The target was a toxin-antitoxin system protein from Neisseria, possibly a single domain of it: MDSEAQRRHNRRIASIRTGKAWLMNDSKWQKIFDVVFAETGQQFAKAKMLGDERMYDMRLEIYSEDLRGYSDDWIAGPLKLSEIEYIETVLPPDVCAARLTQAIRERGQYEFEIKDQTLTIYGYL

The starting antibody Fv, with heavy (HC) and light (LC) chains each numbered sequentially, was: VH: QVQLQQSGGGSVKPGGSLKLSCSASGFDIIYSTMSWVRQTPEKRLEWVASMRLGGRTLYPDTVKGRFTISRDTVKNIVYLQMSSLRSEDTAMYYCVRTWRGDRYWGQGTTVTVSS VL: DVLLTQTPLSLPVSLGEQASISCRSSQSVVSNQGDTYLEWYLQKPGQSPKLLIYKVSNLDSGVPDRFSGSGSGTDFTLKISRVEAEDLGIYYCFQGSPNSYTFGGGTKLEIK

A model of the two together, with the target as the first chain:
């Protein structure tokens, strides 16, 4: 049974979602994390969460044991993937933006941009 | 509302054991990092245990092998089992939740280790 | 492990004066993505510590703007522009890493 605080949080998230396009499910997050790691070796990002003014460090990895839909950065604690508005990650200097763009597009339909060696991947627009 | 209600403190002689409890409401402990932080009589704050996503545990060297963090995910309770207690373990013990960069502290429980 | 050294240990002030507290880390506390996870807490008597500032300089919700944080690398500072009675207590700097949490030794802000 969800607590009153958890139900209030869920209602707040649902309200924010009403004004946005929801772009990512957990499977799509996993796929794009895998592509980014394979192409760049990058394992870390910063996440902007829905309804939150702050950015949090996160791992580009879904914790796979018996918990799904979360990533854990160890400093900020677990972050729910379905509540990620967008992530940003600074790419290694030797990463080619055009190559990474092509690799991402080959894996599926994602909303992302690469600007000034920073990859942004959108969970909502 | 997030609440952390602590219990299980008390007095014990050196070499003894105690088990602290932290009952959580307003969230599911398996989706947070749960930690124990103690405050010594000299007002120093010291981290002593964490349980992270997936049940993985971490300890500083000062208590490793003597303290064990554990949980009951059905009752939503975090525990600190303390063994081989020493006088320097005397402190106020806080249960701490970390979620989205915020730390939520319990009310604390006192542990006194003395002859 | 990261070691945090706070100075001074005791800081007597008159109300309305500025207060400044230093925290020095034994190594850089900058994350892979360029953020510095250095926090400041205030603990009033009989209470648990409460967050004032996160990521060096960002005020937590409801914290008065007479508080400010600054610093980079290994040297960090908390300032109170005009001390009020409600600001009295023990201040701690804090750093979290993937393997440990570290607190400074504390600074007691008290009336002169």
């Amino acid at each position: 049974m969800d607590s009153e605080a958890q139900r209030r949080h869920n209602r707040r998230i649902a309200s924010i979602r009403t004004g946005k396009a929801w772009l990512m499910n957990d499977s799509k997050w996993q796929k794009i994390f895998d592509v980014v790691f394979a192409e760049t070796g990058q394992q870390f990002a910063k996440a902007k969460m829905l309804g939150d003014e702050r950015m949090y460090d996160m791992r580009l990895e879904i914790y796979s044991e018996d918990l799904r839909g979360y990533s854990d950065d160890w400093i900020a604690g677990p972050l729910k993937l379905s509540e990620i508005e967008y992530i940003e990650t600074v790419l290694p200097p030797d990463v080619c933006a055009a190559r990474l763009t092509q690799a991402i597009r080959e894996r599926g339909q994602y909303e992302f941009e690469i600007k000034d060696q920073t990859l942004t991947i959108y969970g909502y627009l | 509302q997030v609440q952390l209600q602590q219990s299980g403190g008390g007095s014990v002689k050196p070499g003894g054991s105690l088990k602290l409890s932290c009952s959580a409401s307003g969230f599911d402990i398996i989706y947070s990092t749960m930690s124990w932080v103690r405050q010594t009589p000299e007002k120093r704050l010291e981290w002593v245990a964490s349980m992270r996503l997936g049940g993985r545990t971490l300890y500083p060297d000062t208590v490793k092998g003597r303290f064990t963090i554990s949980r009951d995910t059905v009752k939503n309770i975090v525990y600190l089992q303390m063994s081989s207690l020493r006088s320097e373990d005397t402190a106020m013990y806080y249960c701490v939740r970390t979620w989205r960069g915020d730390r939520y502290w319990g009310q604390g429980t006192t542990v006194t280790v003395s002859s | 492990d990261v070691l945090l050294t706070q100075t001074p240990l005791s800081l007597p002030v008159s109300l309305g004066e500025q207060a400044s507290i230093s925290c020095r880390s034994s190594q850089s506390v900058v994350s892979n993505q360029g953020d510095t996870y250095l926090e400041w807490y205030l603990q009033k008597p009989g209470q648990s510590p409460k967050l004032l500032i996160y990521k060096v300089s960002n005020l937590d919700s409801g914290v008065p703007d007479r508080f400010s944080g600054s610093g980079s690398g290994t040297d960090f500072t908390l300032k109170i522009s005009r001390v009020e009675a409600e600001d009295l207590g023990i201040y701690y700097c804090f750093q979290g890493s993937p393997n440990s949490y570290t607190f400074g030794g504390g600074t007691k802000l008290e009336i002169k």

Every structure and binding outcome here was computed, and nothing was measured.

## Variant 1: HC 32 and 52

The variant with S to F at HC position 32 and R to E at HC position 52 was predicted to bind less tightly than the incumbent, the starting design. R52 in CDR-H2 had rested against target W74; E52 exchanged this for a salt bridge to target R59, perhaps a poor trade. F32, like the serine, only grazed target P78.

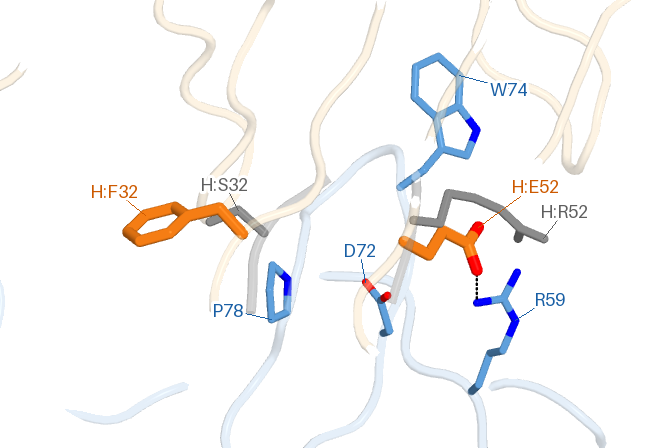
HC R to E at 52 and S to F at 32 near target R59, D72, W74 and P78, with old side chains gray, new ones orange and target residues blue. The close-ups each come from a single predicted structure, whose polar contacts are dashed; the discussion ignores those that don't recur across predictions.

## Variant 2: HC 33, LC 32 and 101

Under T to N at HC position 33, N to G at LC position 32 and Y to F at LC position 101, predicted affinity held steady. HC 33 remained marginal beside target D72 and P78. G32 gave up packing against target F44, and F101 lost a faint touch on target W74, suggesting that neither contact was essential.

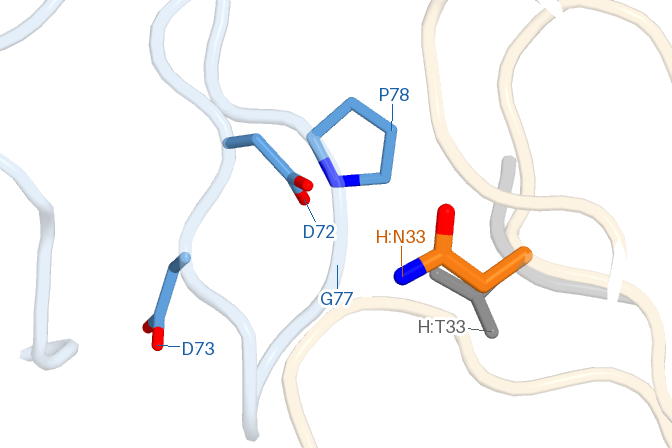
HC T to N at 33, with target D72, D73, G77 and P78.

## Variant 3: HC 32 and 53, LC 99

With S to Y at HC position 32, L to F at HC position 53 and N to I at LC position 99, predicted affinity was lost. L53 had nestled among target Y63, L67, Y70, D72 and P78. F53 no longer packed against D72, so a flat ring may fit less well. The other mutations added no firm contact.

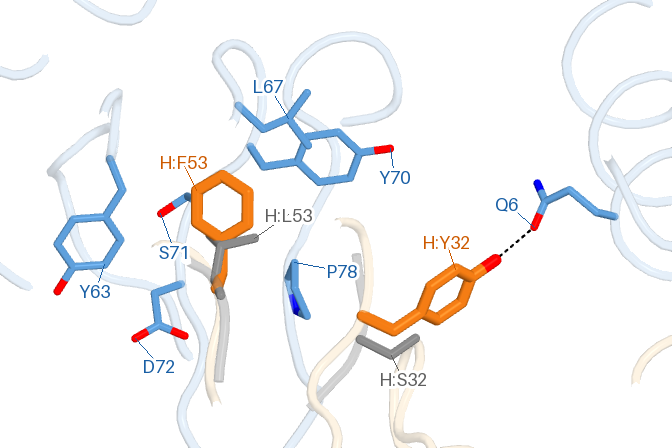
HC L to F at 53 and S to Y at 32, with target Q6, Y63, L67, Y70, D72 and P78.

## Variant 4: HC 100, LC 35

The variant combining R to K at HC position 100 with D to E at LC position 35 bound less tightly in the prediction. K100 in CDR-H3 kept the backbone hydrogen bonds but lost arginine's salt bridge to target E83 and its packing against target M49 and Y56, the likelier cause. E35 preserved the salt bridge to target K46.

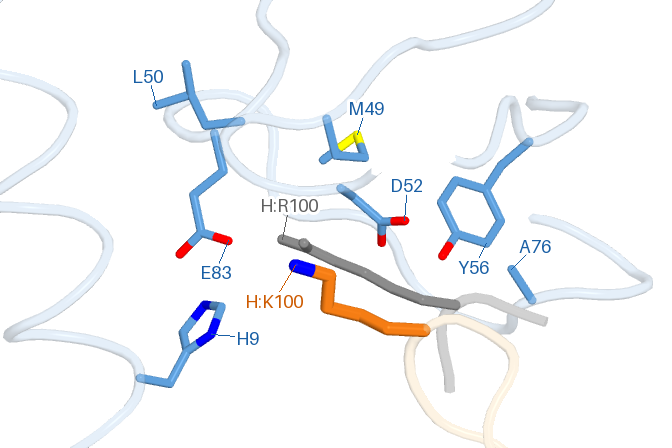
HC R to K at 100, with target M49, Y56, A76 and E83.

## Variant 5: HC 100, LC 32 and 97

Under R to Y at HC position 100, N to Y at LC position 32 and S to T at LC position 97, computed affinity went up. All three were carried forward. Y100 left target M49 and Y56 to lie against H9, L79 and E83, hydrogen bonding to E83 and the K80 backbone. A ring with a polar tip plausibly suited this mixed surface, though no mutation was isolated. Y32 lost asparagine's contact with target F44, and position 97 stayed peripheral.

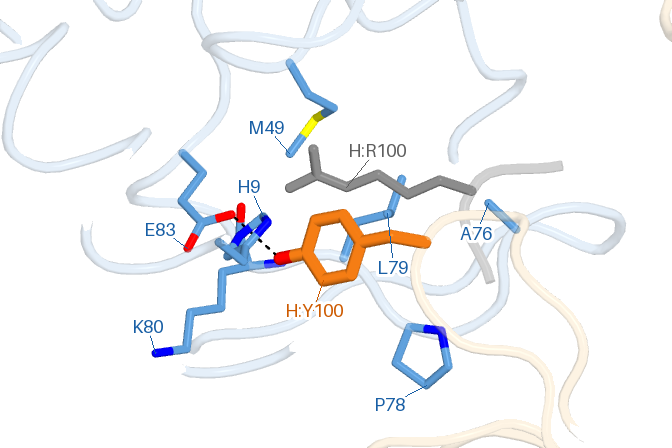
HC R to Y at 100, with target H9, M49, L79, K80 and E83.

## Variant 6: HC 33, LC 31

As a result of T to R at HC position 33 and S to Y at LC position 31, modelled affinity fell. S31 had hydrogen bonded to target D57 and packed against target W74; Y31 held no stable contact. R33 only brushed the target, while HC R52 came away from target D72 and W74. Either loss could have mattered.

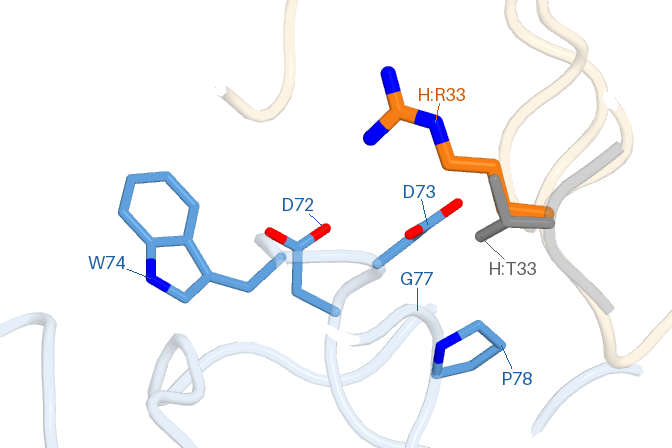
HC T to R at 33, with target D72, D73, W74 and P78.

## Variant 7: HC 100, LC 60

The variant with Y to P at HC position 100 and D to F at LC position 60 was predicted to bind far less tightly. No reliable pose emerged, so explanations are tentative. Proline lacks both tyrosine's hydroxyl and a backbone NH, and could have disrupted the backbone pairing with target A76. Phenylalanine could not replace D60's salt bridge to target R54.

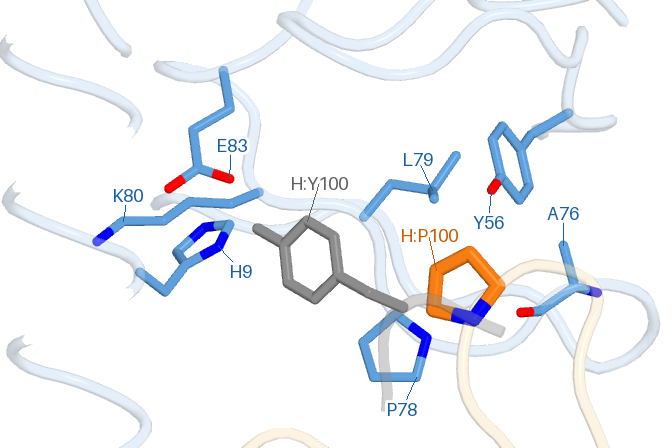
HC Y to P at 100, with target H9, A76, L79, K80 and E83.

## Variant 8: HC 54 and 99

Under G to I at HC position 54 and W to F at HC position 99, expected affinity went down. W99 had lain against target helix residues A5, Q6 and H9; the smaller F99 met target Y70 and P78 instead. Where glycine had grazed target L67, I54 packed against Y63, D66 and L67, apparently without compensating.

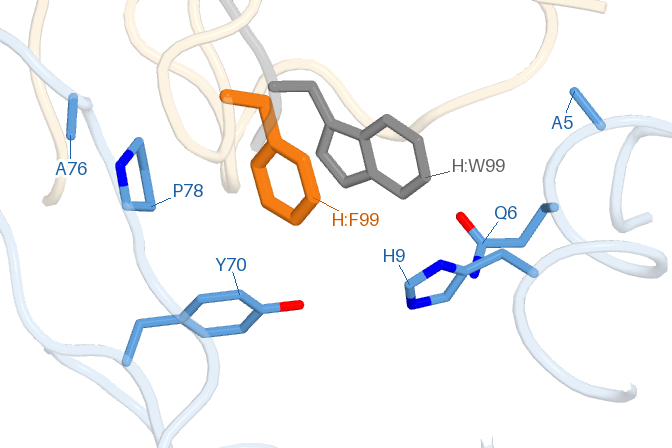
HC W to F at 99, with target A5, Q6, H9, Y70 and P78.

## Variant 9: HC 32 and 54, LC 96

With S to I at HC position 32, G to F at HC position 54 and G to Q at LC position 96, much predicted affinity was lost. F54 reached target Y63 and L67, but neighboring HC R52 and L53 lost packing against target D72, suggesting crowding. Q96 replaced glycine's backbone hydrogen bond to target W74 with packing against target I75. I32 remained marginal.

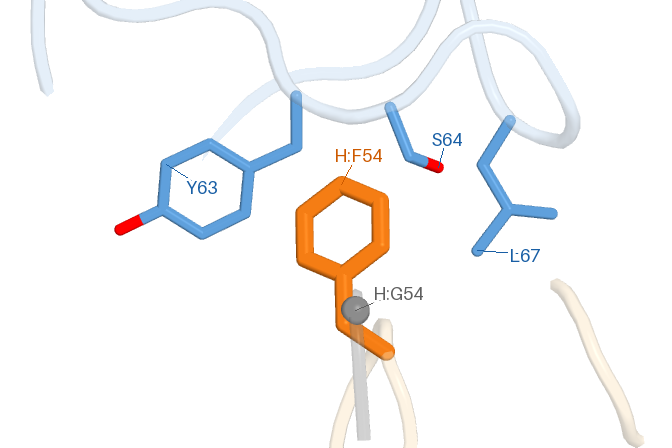
HC G to F at 54, with target Y63, S64 and L67.

## Variant 10: HC 99 and 100, LC 33

The variant with W to F at HC position 99, Y to R at HC position 100 and Q to N at LC position 33 bound far less tightly in the model. The pose shifted, and F99 again left the target helix. R100 formed salt bridges to target D52 and E83 but surrendered tyrosine's contacts with H9, L79 and K80. The shorter N33 kept hydrogen bonds to target T89 and V90 but lost K46. Added charge pairing apparently could not offset these losses.

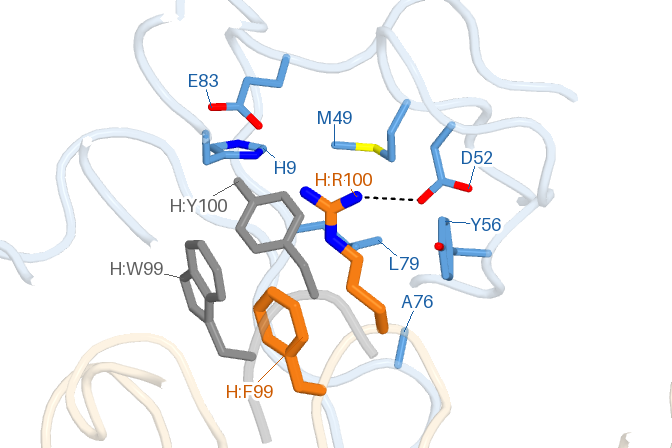
HC Y to R at 100 and W to F at 99, with target H9, M49, D52, L79 and E83.

## Variant 11: HC 54 and 104

Under G to S at HC position 54 and Y to K at HC position 104, predicted affinity was about unchanged, and the incumbent stayed. S54 only skimmed target D66 and D72, suggesting that a small side chain was tolerated. K104 lost tyrosine's faint contact with target A5.

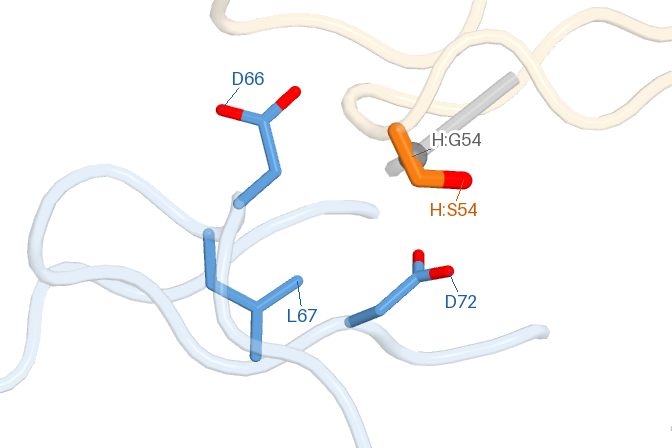
HC G to S at 54, with target D66, L67 and D72.

## Variant 12: LC 31 and 36

As a result of S to F at LC position 31 and T to D at LC position 36, predicted affinity was gained, giving a new incumbent. F31 in CDR-L1 dropped serine's hydrogen bond to target D57 and packed against both target F44 and W74, while LC Y32 engaged the F44 backbone and A45. Aromatic packing may have helped, but tyrosine had made no such contacts in variant 6, so a ring alone seemed insufficient. Position 36 had no stable target contact before or after.

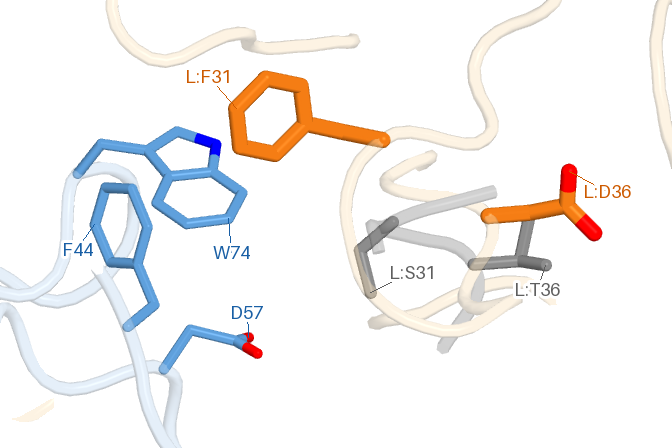
LC S to F at 31 and T to D at 36, with target F44, D57 and W74.

## Variant 13: HC 52, LC 97

The variant with R to K at HC position 52 and T to I at LC position 97 was predicted to bind far less tightly. K52 still lay against target W74 and hydrogen bonded to its backbone, but arginine's salt bridge to target D72 vanished, as did HC L53's packing against target S71 and D72. Position 97 only grazed W74 either way, so arginine's reach and broad charged group probably mattered more.

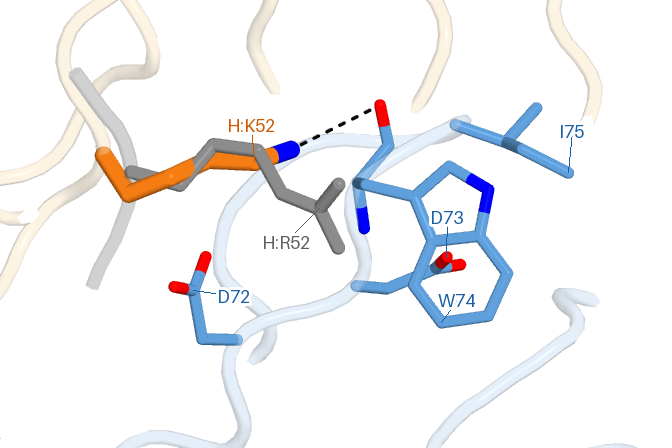
HC R to K at 52, with target D72, D73, W74 and I75.

## Variant 14: HC 31, LC 37

Under Y to F at HC position 31 and Y to S at LC position 37, computed affinity went up, and both were kept. F31 retained contact with target Y70 and added L67, a plausible fit for a nonpolar ring. S37 gave up hydrogen bonds to target K46 and D57 and packing against D57 and W74, losses that do not explain the gain.

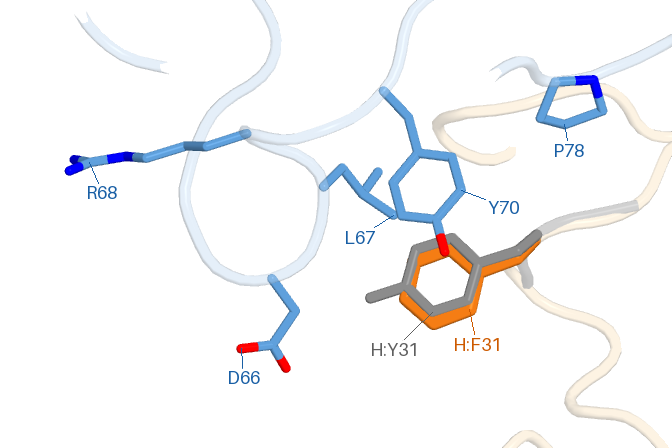
HC Y to F at 31, with target L67, Y70 and P78.

## What the predictions favor

Variant 14 was the best overall, with a confidently modelled interface and far tighter predicted binding than the start. It carried HC F31 and Y100, and LC F31, Y32, D36, S37 and T97.

Its sequence was: VH: QVQLQQSGGGSVKPGGSLKLSCSASGFDIIFSTMSWVRQTPEKRLEWVASMRLGGRTLYPDTVKGRFTISRDTVKNIVYLQMSSLRSEDTAMYYCVRTWYGDRYWGQGTTVTVSS VL: DVLLTQTPLSLPVSLGEQASISCRSSQSVVFYQGDDSLEWYLQKPGQSPKLLIYKVSNLDSGVPDRFSGSGSGTDFTLKISRVEAEDLGIYYCFQGTPNSYTFGGGTKLEIK

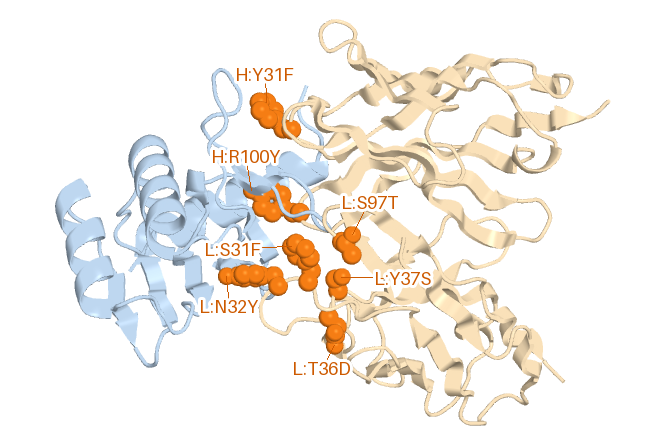
The final complex, with the target pale blue, the binder pale orange and side chains that differ from the start as orange spheres.

Because mutations came in groups, individual preferences remain inferences. The predictions favored a large aromatic at HC 99 against the target helix, and tyrosine at HC 100 reaching target L79, K80 and E83, with the CDR-H3 backbone paired to target A76. They favored arginine at HC 52 beside target D72 and W74, and nonpolar HC L53 and F31 against target L67 and Y70. Opposite target F44 and W74, they favored LC F31, supported by Y32, with Q33 hydrogen bonding to target T89 and V90. Acidic LC 35 and 60 paired with target K46 and R54.

The predictions argued against bulk at HC 32, HC 54 or LC 96, replacing HC R52 even with lysine, shrinking HC W99, and proline or a basic residue in place of HC Y100.